Side-chain requirements of a minibinder designed against the arsenical resistance operon repressor

The arsenical resistance operon repressor is a bacterial DNA-binding protein that regulates the genes for arsenic detoxification. The site considered here combines a helical surface with neighbouring strands and loops, and the binder is a helical miniprotein of 68 residues. All structures and binding outcomes described below are computed rather than measured.

Target sequence: MATTRALSGTSQTQQGEAFDDCGPDLPPMLVPRAEELAAVAKALSDPVRLRIFHHIAANSCSSVCACHLPEMFGVSQPTLSHHLKKLLEAGLIDKEMRGRWAHFTLRAEGLDTFREFLADLPL

Starting binder sequence: SSPRERVRYYFFFGGPENPEEFAEVAREMAGSSEEAAEVLEEMLRKDGDDMDEEEREMVEEALRILRA

The two are predicted to dock like this:
Amino acid sequence: MATTRALSGTSQTQQGEAFDDCGPDLPPMLVPRAEELAAVAKALSDPVRLRIFHHIAANSCSSVCACHLPEMFGVSQPTLSHHLKKLLEAGLIDKEMRGRWAHFTLRAEGLDTFREFLADLPL
Amino acid sequence: SSPRERVRYYFFFGGPENPEEFAEVAREMAGSSEEAAEVLEEMLRKDGDDMDEEEREMVEEALRILRA
């Protein structure tokens, strides 16, 4: 009884001298995806800014007023404002004005691309 | 919080759109043009080295408006 052979796409690689578990090189990541991921990584590359981001994320149920953040993180108001701008520009947090008071919340979608990237790594 | 602290908060975290708007808000919060100007002068002395060029120019132009 003859068994139907698989298509030319067998599990065996037909090229290379010593197959050690590697096929041909995968193509590099496309530039637009790399730029998007790098923007997130750059925004979180400063330890103080990372701590600020985490604080906002952990407390977004009630939004976060900036009033006590400078003392909490040991930075001046201009330095805190600089950090918040970088997080806003990277799409990681949102700002809502309540009258003249700024409140910050986590923008949950901001990490989606980065989480997918990490999950897809062949680890 | 004091009027001085509210003006500083608004500048750094509220993000005024232009110097005219900032001058108006600062005047309202501080109570007078003279008091608002004192607050903005203190901001330049205390925080000026930490401001970027656009922030510093905003404060300086608002000062000119308050003193006009």

In the starting model, the binder's first helix presents R8, Y9, Y10, F12 and F13 to the target. Its second helix lies against target R100, its third against P78 and its fourth beside K85. Each variant is built from and compared with the best design so far, termed the template, and all replacements are in the binder.

With F12L/V25Q, the binder is predicted to grip the target worse than the starting template. F12 normally rests against target Q77, P78 and S81 and hydrogen bonds to S81 through its backbone, while V25 touches target R100. The variant cannot be placed reliably. Both replacements reduce nonpolar surface, but their effects cannot be separated here.

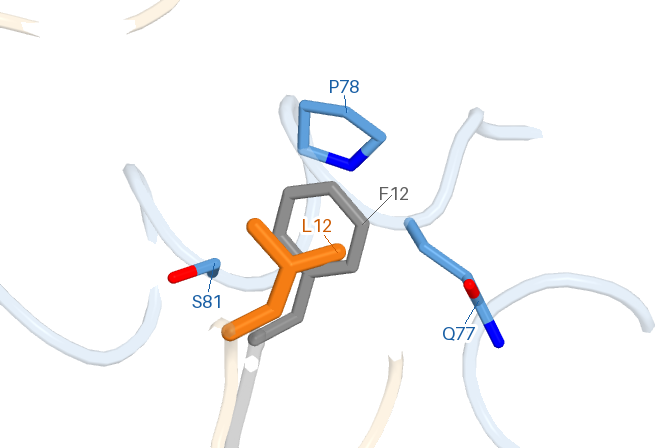
F12L near target Q77, P78 and S81, with the old side chain in gray, the new one in orange and target residues in blue. These views use one predicted model apiece and draw its polar contacts as dashes; the description keeps to bonds found in a majority of the models.

Computationally, the binder carrying F12V binds far less favorably than the template. Again, no dependable binding arrangement emerges. A short, branched valine probably cannot cover target Q77, P78 and S81 as the phenyl ring does, and the earlier leucine variant is consistent with a need for that broad surface.

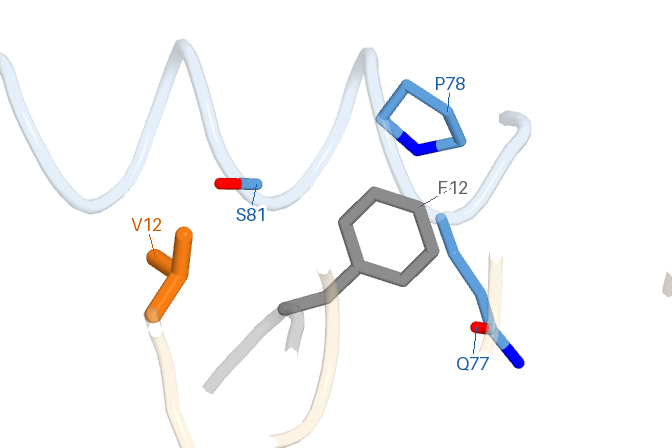
F12V beside target Q77, P78 and S81.

For predicted binding, Y9H is beneficial, and this variant becomes the template. Like tyrosine, histidine lies against target A66, C67 and W101 and hydrogen bonds to the backbone of A102. Elsewhere, binder S1 gains contact with W101, and binder E55 now touches and hydrogen bonds to target H82. The smaller ring may let the binder settle more closely while preserving the polar interaction.

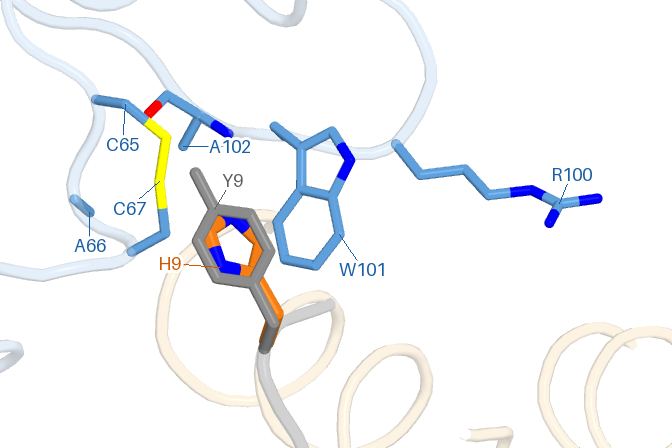
Y9H among target C65, A66, C67, R100, W101 and A102.

With D52S, the modelled grip is about the same, and the template is unchanged. The aspartate, in a binder loop, only grazes target H82, and serine makes no persistent contact. Binder R8 gains packing against target Q77 while E55 loses its packing against H82. The charge at position 52 appears to matter little.

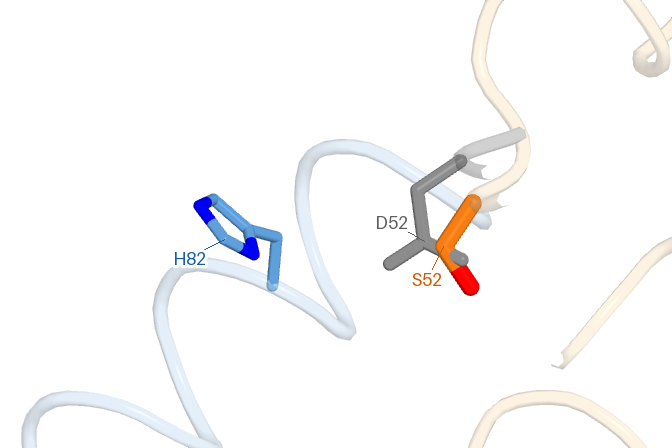
D52S near target H82.

The binder carrying H9I is computed to bind much less favorably than the template. Histidine provides a flat ring against target A66, C67 and W101 and a hydrogen bond to A102, whereas the isoleucine variant has no reliable placement. A branched aliphatic side chain offers neither planarity nor a polar group, which plausibly accounts for the loss.

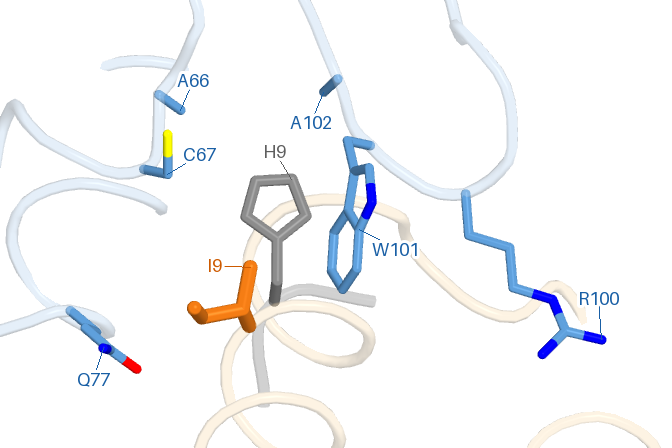
H9I with target A66, C67, Q77, R100, W101 and A102.

In terms of expected binding, R8Y is strongly detrimental. Arginine's hydrogen bond to target Q77 gives way to packing of the tyrosine against the same residue, and binder E55 no longer rests on target H82. A bulky, rigid ring may be harder to accommodate beside this glutamine than a flexible chain.

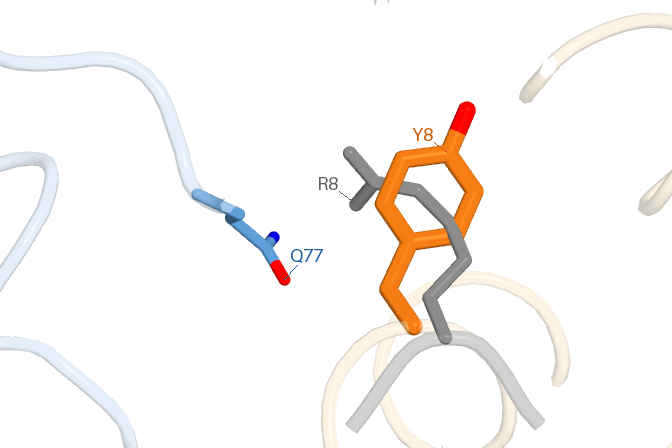
R8Y beside target Q77.

With F13Y/D50Y, the binder is predicted to hold the target far more weakly. In the template, F13 sits among target A66, Q77, L80, S81 and L84, while D50 hydrogen bonds to target S76 and touches P78. The variant's position on the target is uncertain. An added hydroxyl may be unwelcome among the leucines, or the large ring at position 50 may disrupt the S76 contact.

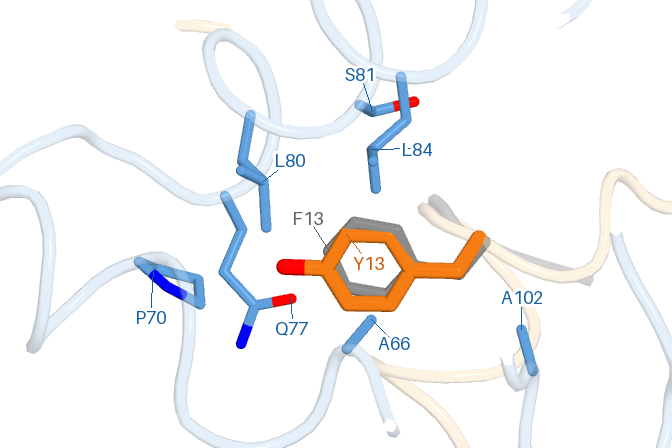
F13Y among target A66, P70, Q77, L80, S81, L84 and A102.

Computationally, the S1W variant binds unfavorably compared with the template. The terminal serine touches target W101, and tryptophan extends this contact to C67. The contacts do not explain the decline, but they show that a wider footprint need not improve a design.

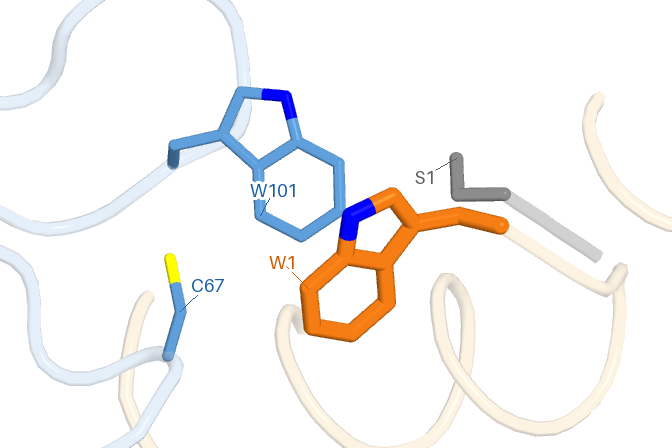
S1W beside target C67 and W101.

As far as predicted binding goes, R8H is neutral, so the template keeps arginine. Histidine gives up the hydrogen bond to target Q77 and only brushes that residue. The bond therefore seems dispensable, suggesting that the tyrosine penalty arises more from the ring introduced than from the interaction removed.

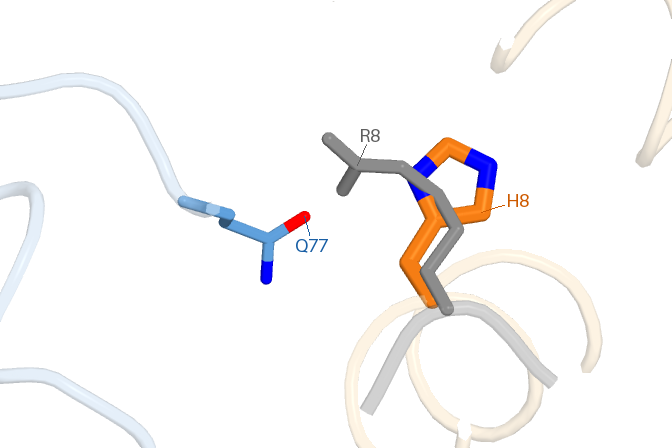
R8H beside target Q77.

With R8F/G15N, the binder is expected to grip the target worse. Phenylalanine, like tyrosine, leans on target Q77 in place of the hydrogen bond. Position 15 remains in marginal contact with target K95, but neighbouring G14 loses its backbone hydrogen bond to that lysine. The large ring, a less flexible loop without glycine, or both could be responsible.

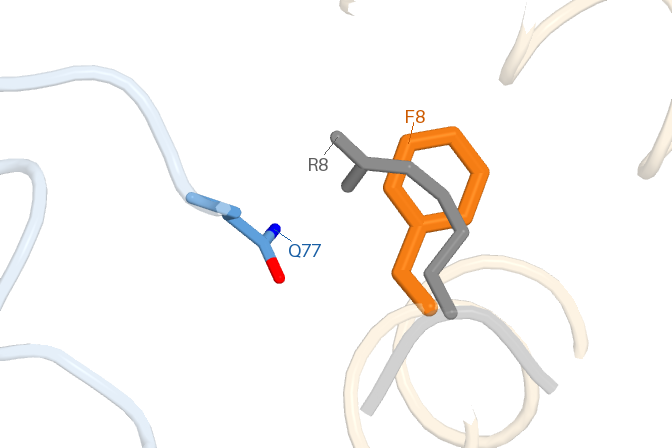
R8F beside target Q77.

The binder carrying N18S/D52T is computed to bind more favorably than the template, and both replacements are carried forward. Neither asparagine nor serine at loop position 18 makes lasting contact with the target, and threonine at 52 skims target H82 much as aspartate does. Binder R8 gains packing against Q77, but this also occurs with the neutral D52S. The contacts thus leave the gain unexplained, and neither replacement can be credited alone.

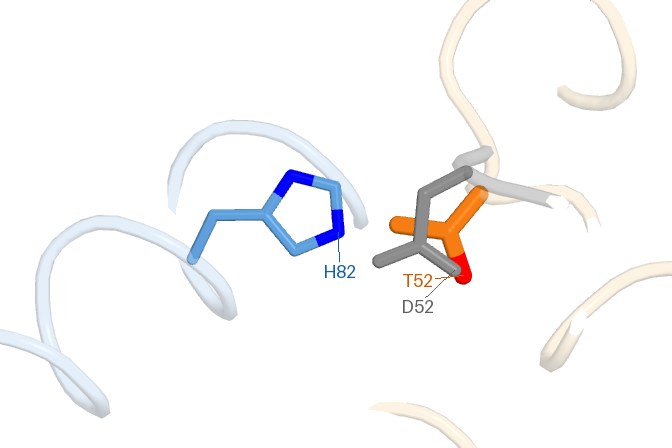
D52T near target H82.

For modelled binding, D47S/M51Q is highly detrimental. D47, in the third helix, rests against target P78, and the shorter serine loses this contact. Position 51 remains at the fringe of P78 with either side chain, and a new contact between binder Y10 and target M97 does not compensate. Covering the proline may be important, although the paired replacements leave the cause open.

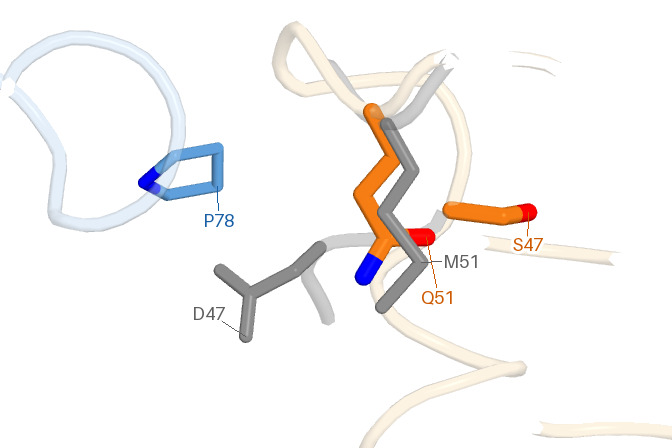
D47S/M51Q near target P78, with the old binder superimposed on the new pose.

With R8N, the binder is predicted to grip the target far better, and this variant becomes the template. Arginine both hydrogen bonds to and lies against target Q77, whereas asparagine scarcely reaches it. Meanwhile, binder M51 comes to rest on target P78. A compact polar residue may relieve crowding and allow a closer fit nearby. Light contact with Q77 cannot be the whole explanation, however, since the somewhat larger histidine also has it and is neutral.

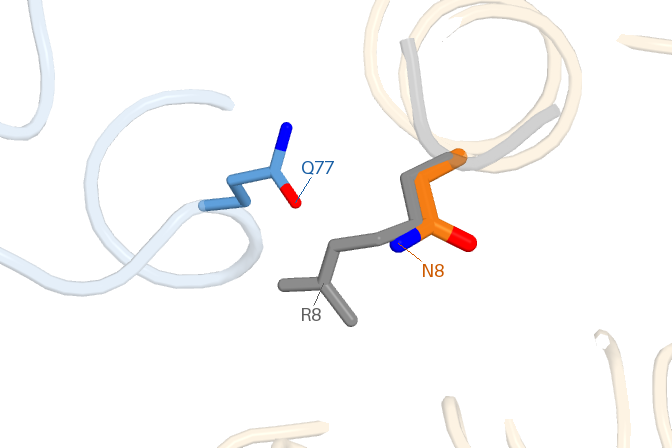
R8N beside target Q77.

Computationally, the R6E/F13D variant binds far less favorably than the template, and in a different orientation. Binder position 6 leaves target W101 and hydrogen bonds to S76 and T79. D13 abandons the pocket around target L80 and L84, forming a salt bridge with R49 and a hydrogen bond with H82 while approaching the like charge of target D46. These polar contacts appear to be a poor substitute for burying a phenyl ring, though the charge reversal at position 6 may also contribute.

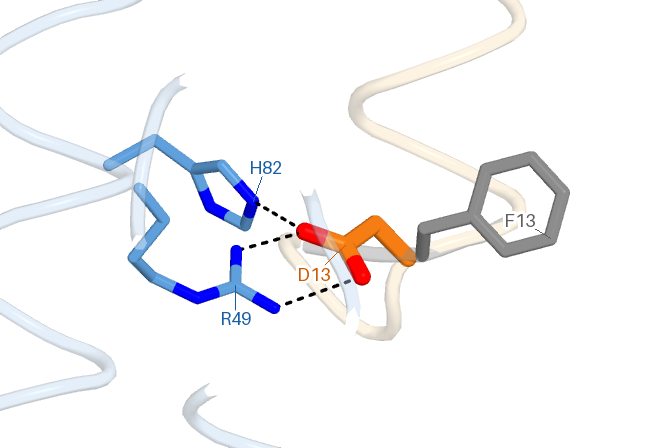
F13D with target R49 and H82, with the old binder superimposed on the new pose.

In terms of predicted binding, F13S is severely detrimental. The contacts of F13 with target A66, Q77, L80, S81 and L84 give way to a complex that cannot be modelled with confidence. This single replacement isolates position 13, where a small polar side chain probably leaves the largely nonpolar pocket unfilled.

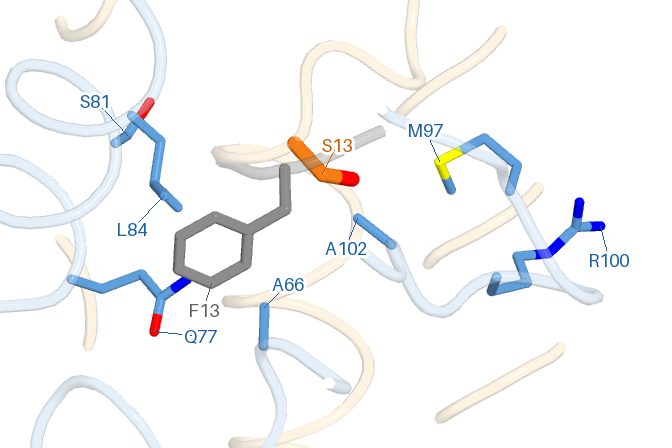
F13S among target A66, Q77, S81, L84, M97, R100 and A102.

With H9M, the computed grip is far weaker. Methionine still touches target C67 and W101 but loses A66 and the hydrogen bond to A102. Binder F12 gains packing against target S81, yet S1 parts from W101, M51 no longer rests on P78, and G14 loses its bond to K95. Together with H9I, this suggests that hydrophobic contact cannot replace a hydrogen-bonding ring here.

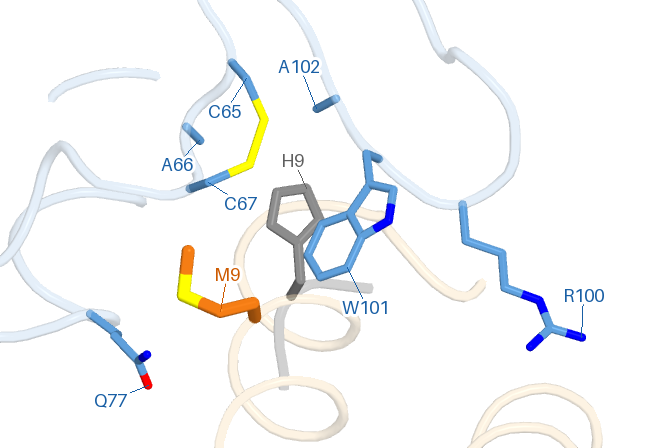
H9M among target C65, A66, C67, Q77, R100, W101 and A102.

The binder carrying F13D/D47L is predicted to bind much less favorably than the template. It alters both the residue filling the pocket at target L80 and L84 and one that covers P78, and no credible arrangement is found. The cost of burying a carboxylate is a likely cause, in keeping with the other position 13 variants, so little can be concluded about leucine at 47.

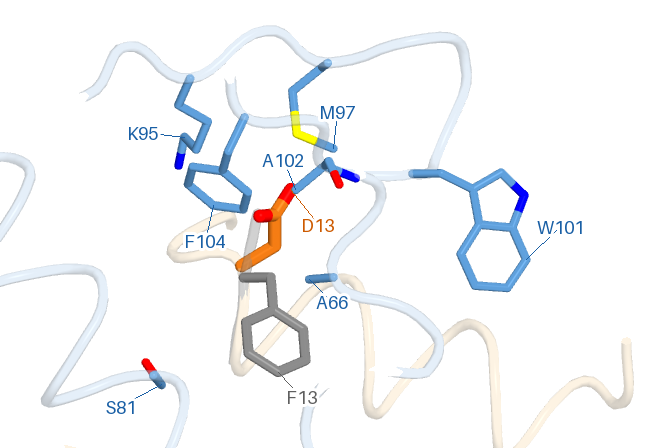
F13D with target A66, S81, K95, M97, W101, A102 and F104, with the variant superimposed on the earlier design's pose.

The best design overall carries R8N/Y9H/N18S/D52T. It is predicted to bind far better than the starting binder, and its interface is modelled with confidence.

Final binder sequence: SSPRERVNHYFFFGGPESPEEFAEVAREMAGSSEEAAEVLEEMLRKDGDDMTEEEREMVEEALRILRA

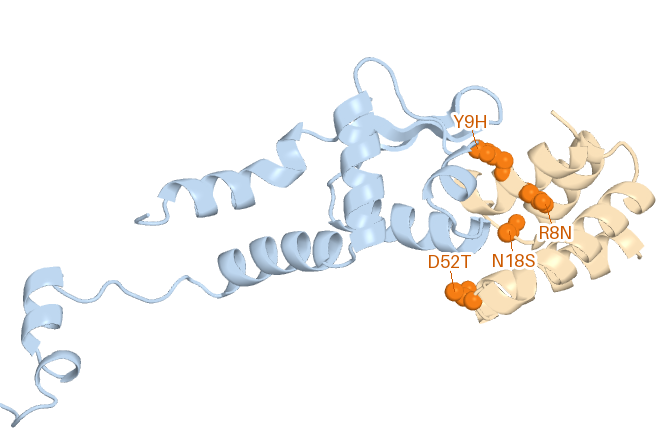
The whole final complex, with the target in pale blue, the binder in pale orange and side chains that differ from the start as orange spheres.

The predictions favor an interface carried by rings on the binder's first helix. Phenylalanine at 13 fills the pocket formed by target A66, Q77, L80, S81 and L84, and phenylalanine at 12 covers Q77 and P78, with backbone hydrogen bonds tying this stretch to S81 and K95. Position 9 is best served by a ring that can hydrogen bond to the backbone of target A102, with histidine preferred to tyrosine. At position 8, the small polar asparagine is the best residue tried. Around this core, binder D47, D50 and M51 enclose target P78, E55 meets H82, S1 and R6 touch W101, and M29 touches R100. Serine at 18 and threonine at 52 are favored as a pair, for reasons the contacts do not reveal.

The same predictions argue against small or charged residues at 13, smaller aliphatic residues at 12, side chains lacking a polar ring at 9, large aromatic residues at 8 or 1, and probably any thinning of the cover over target P78.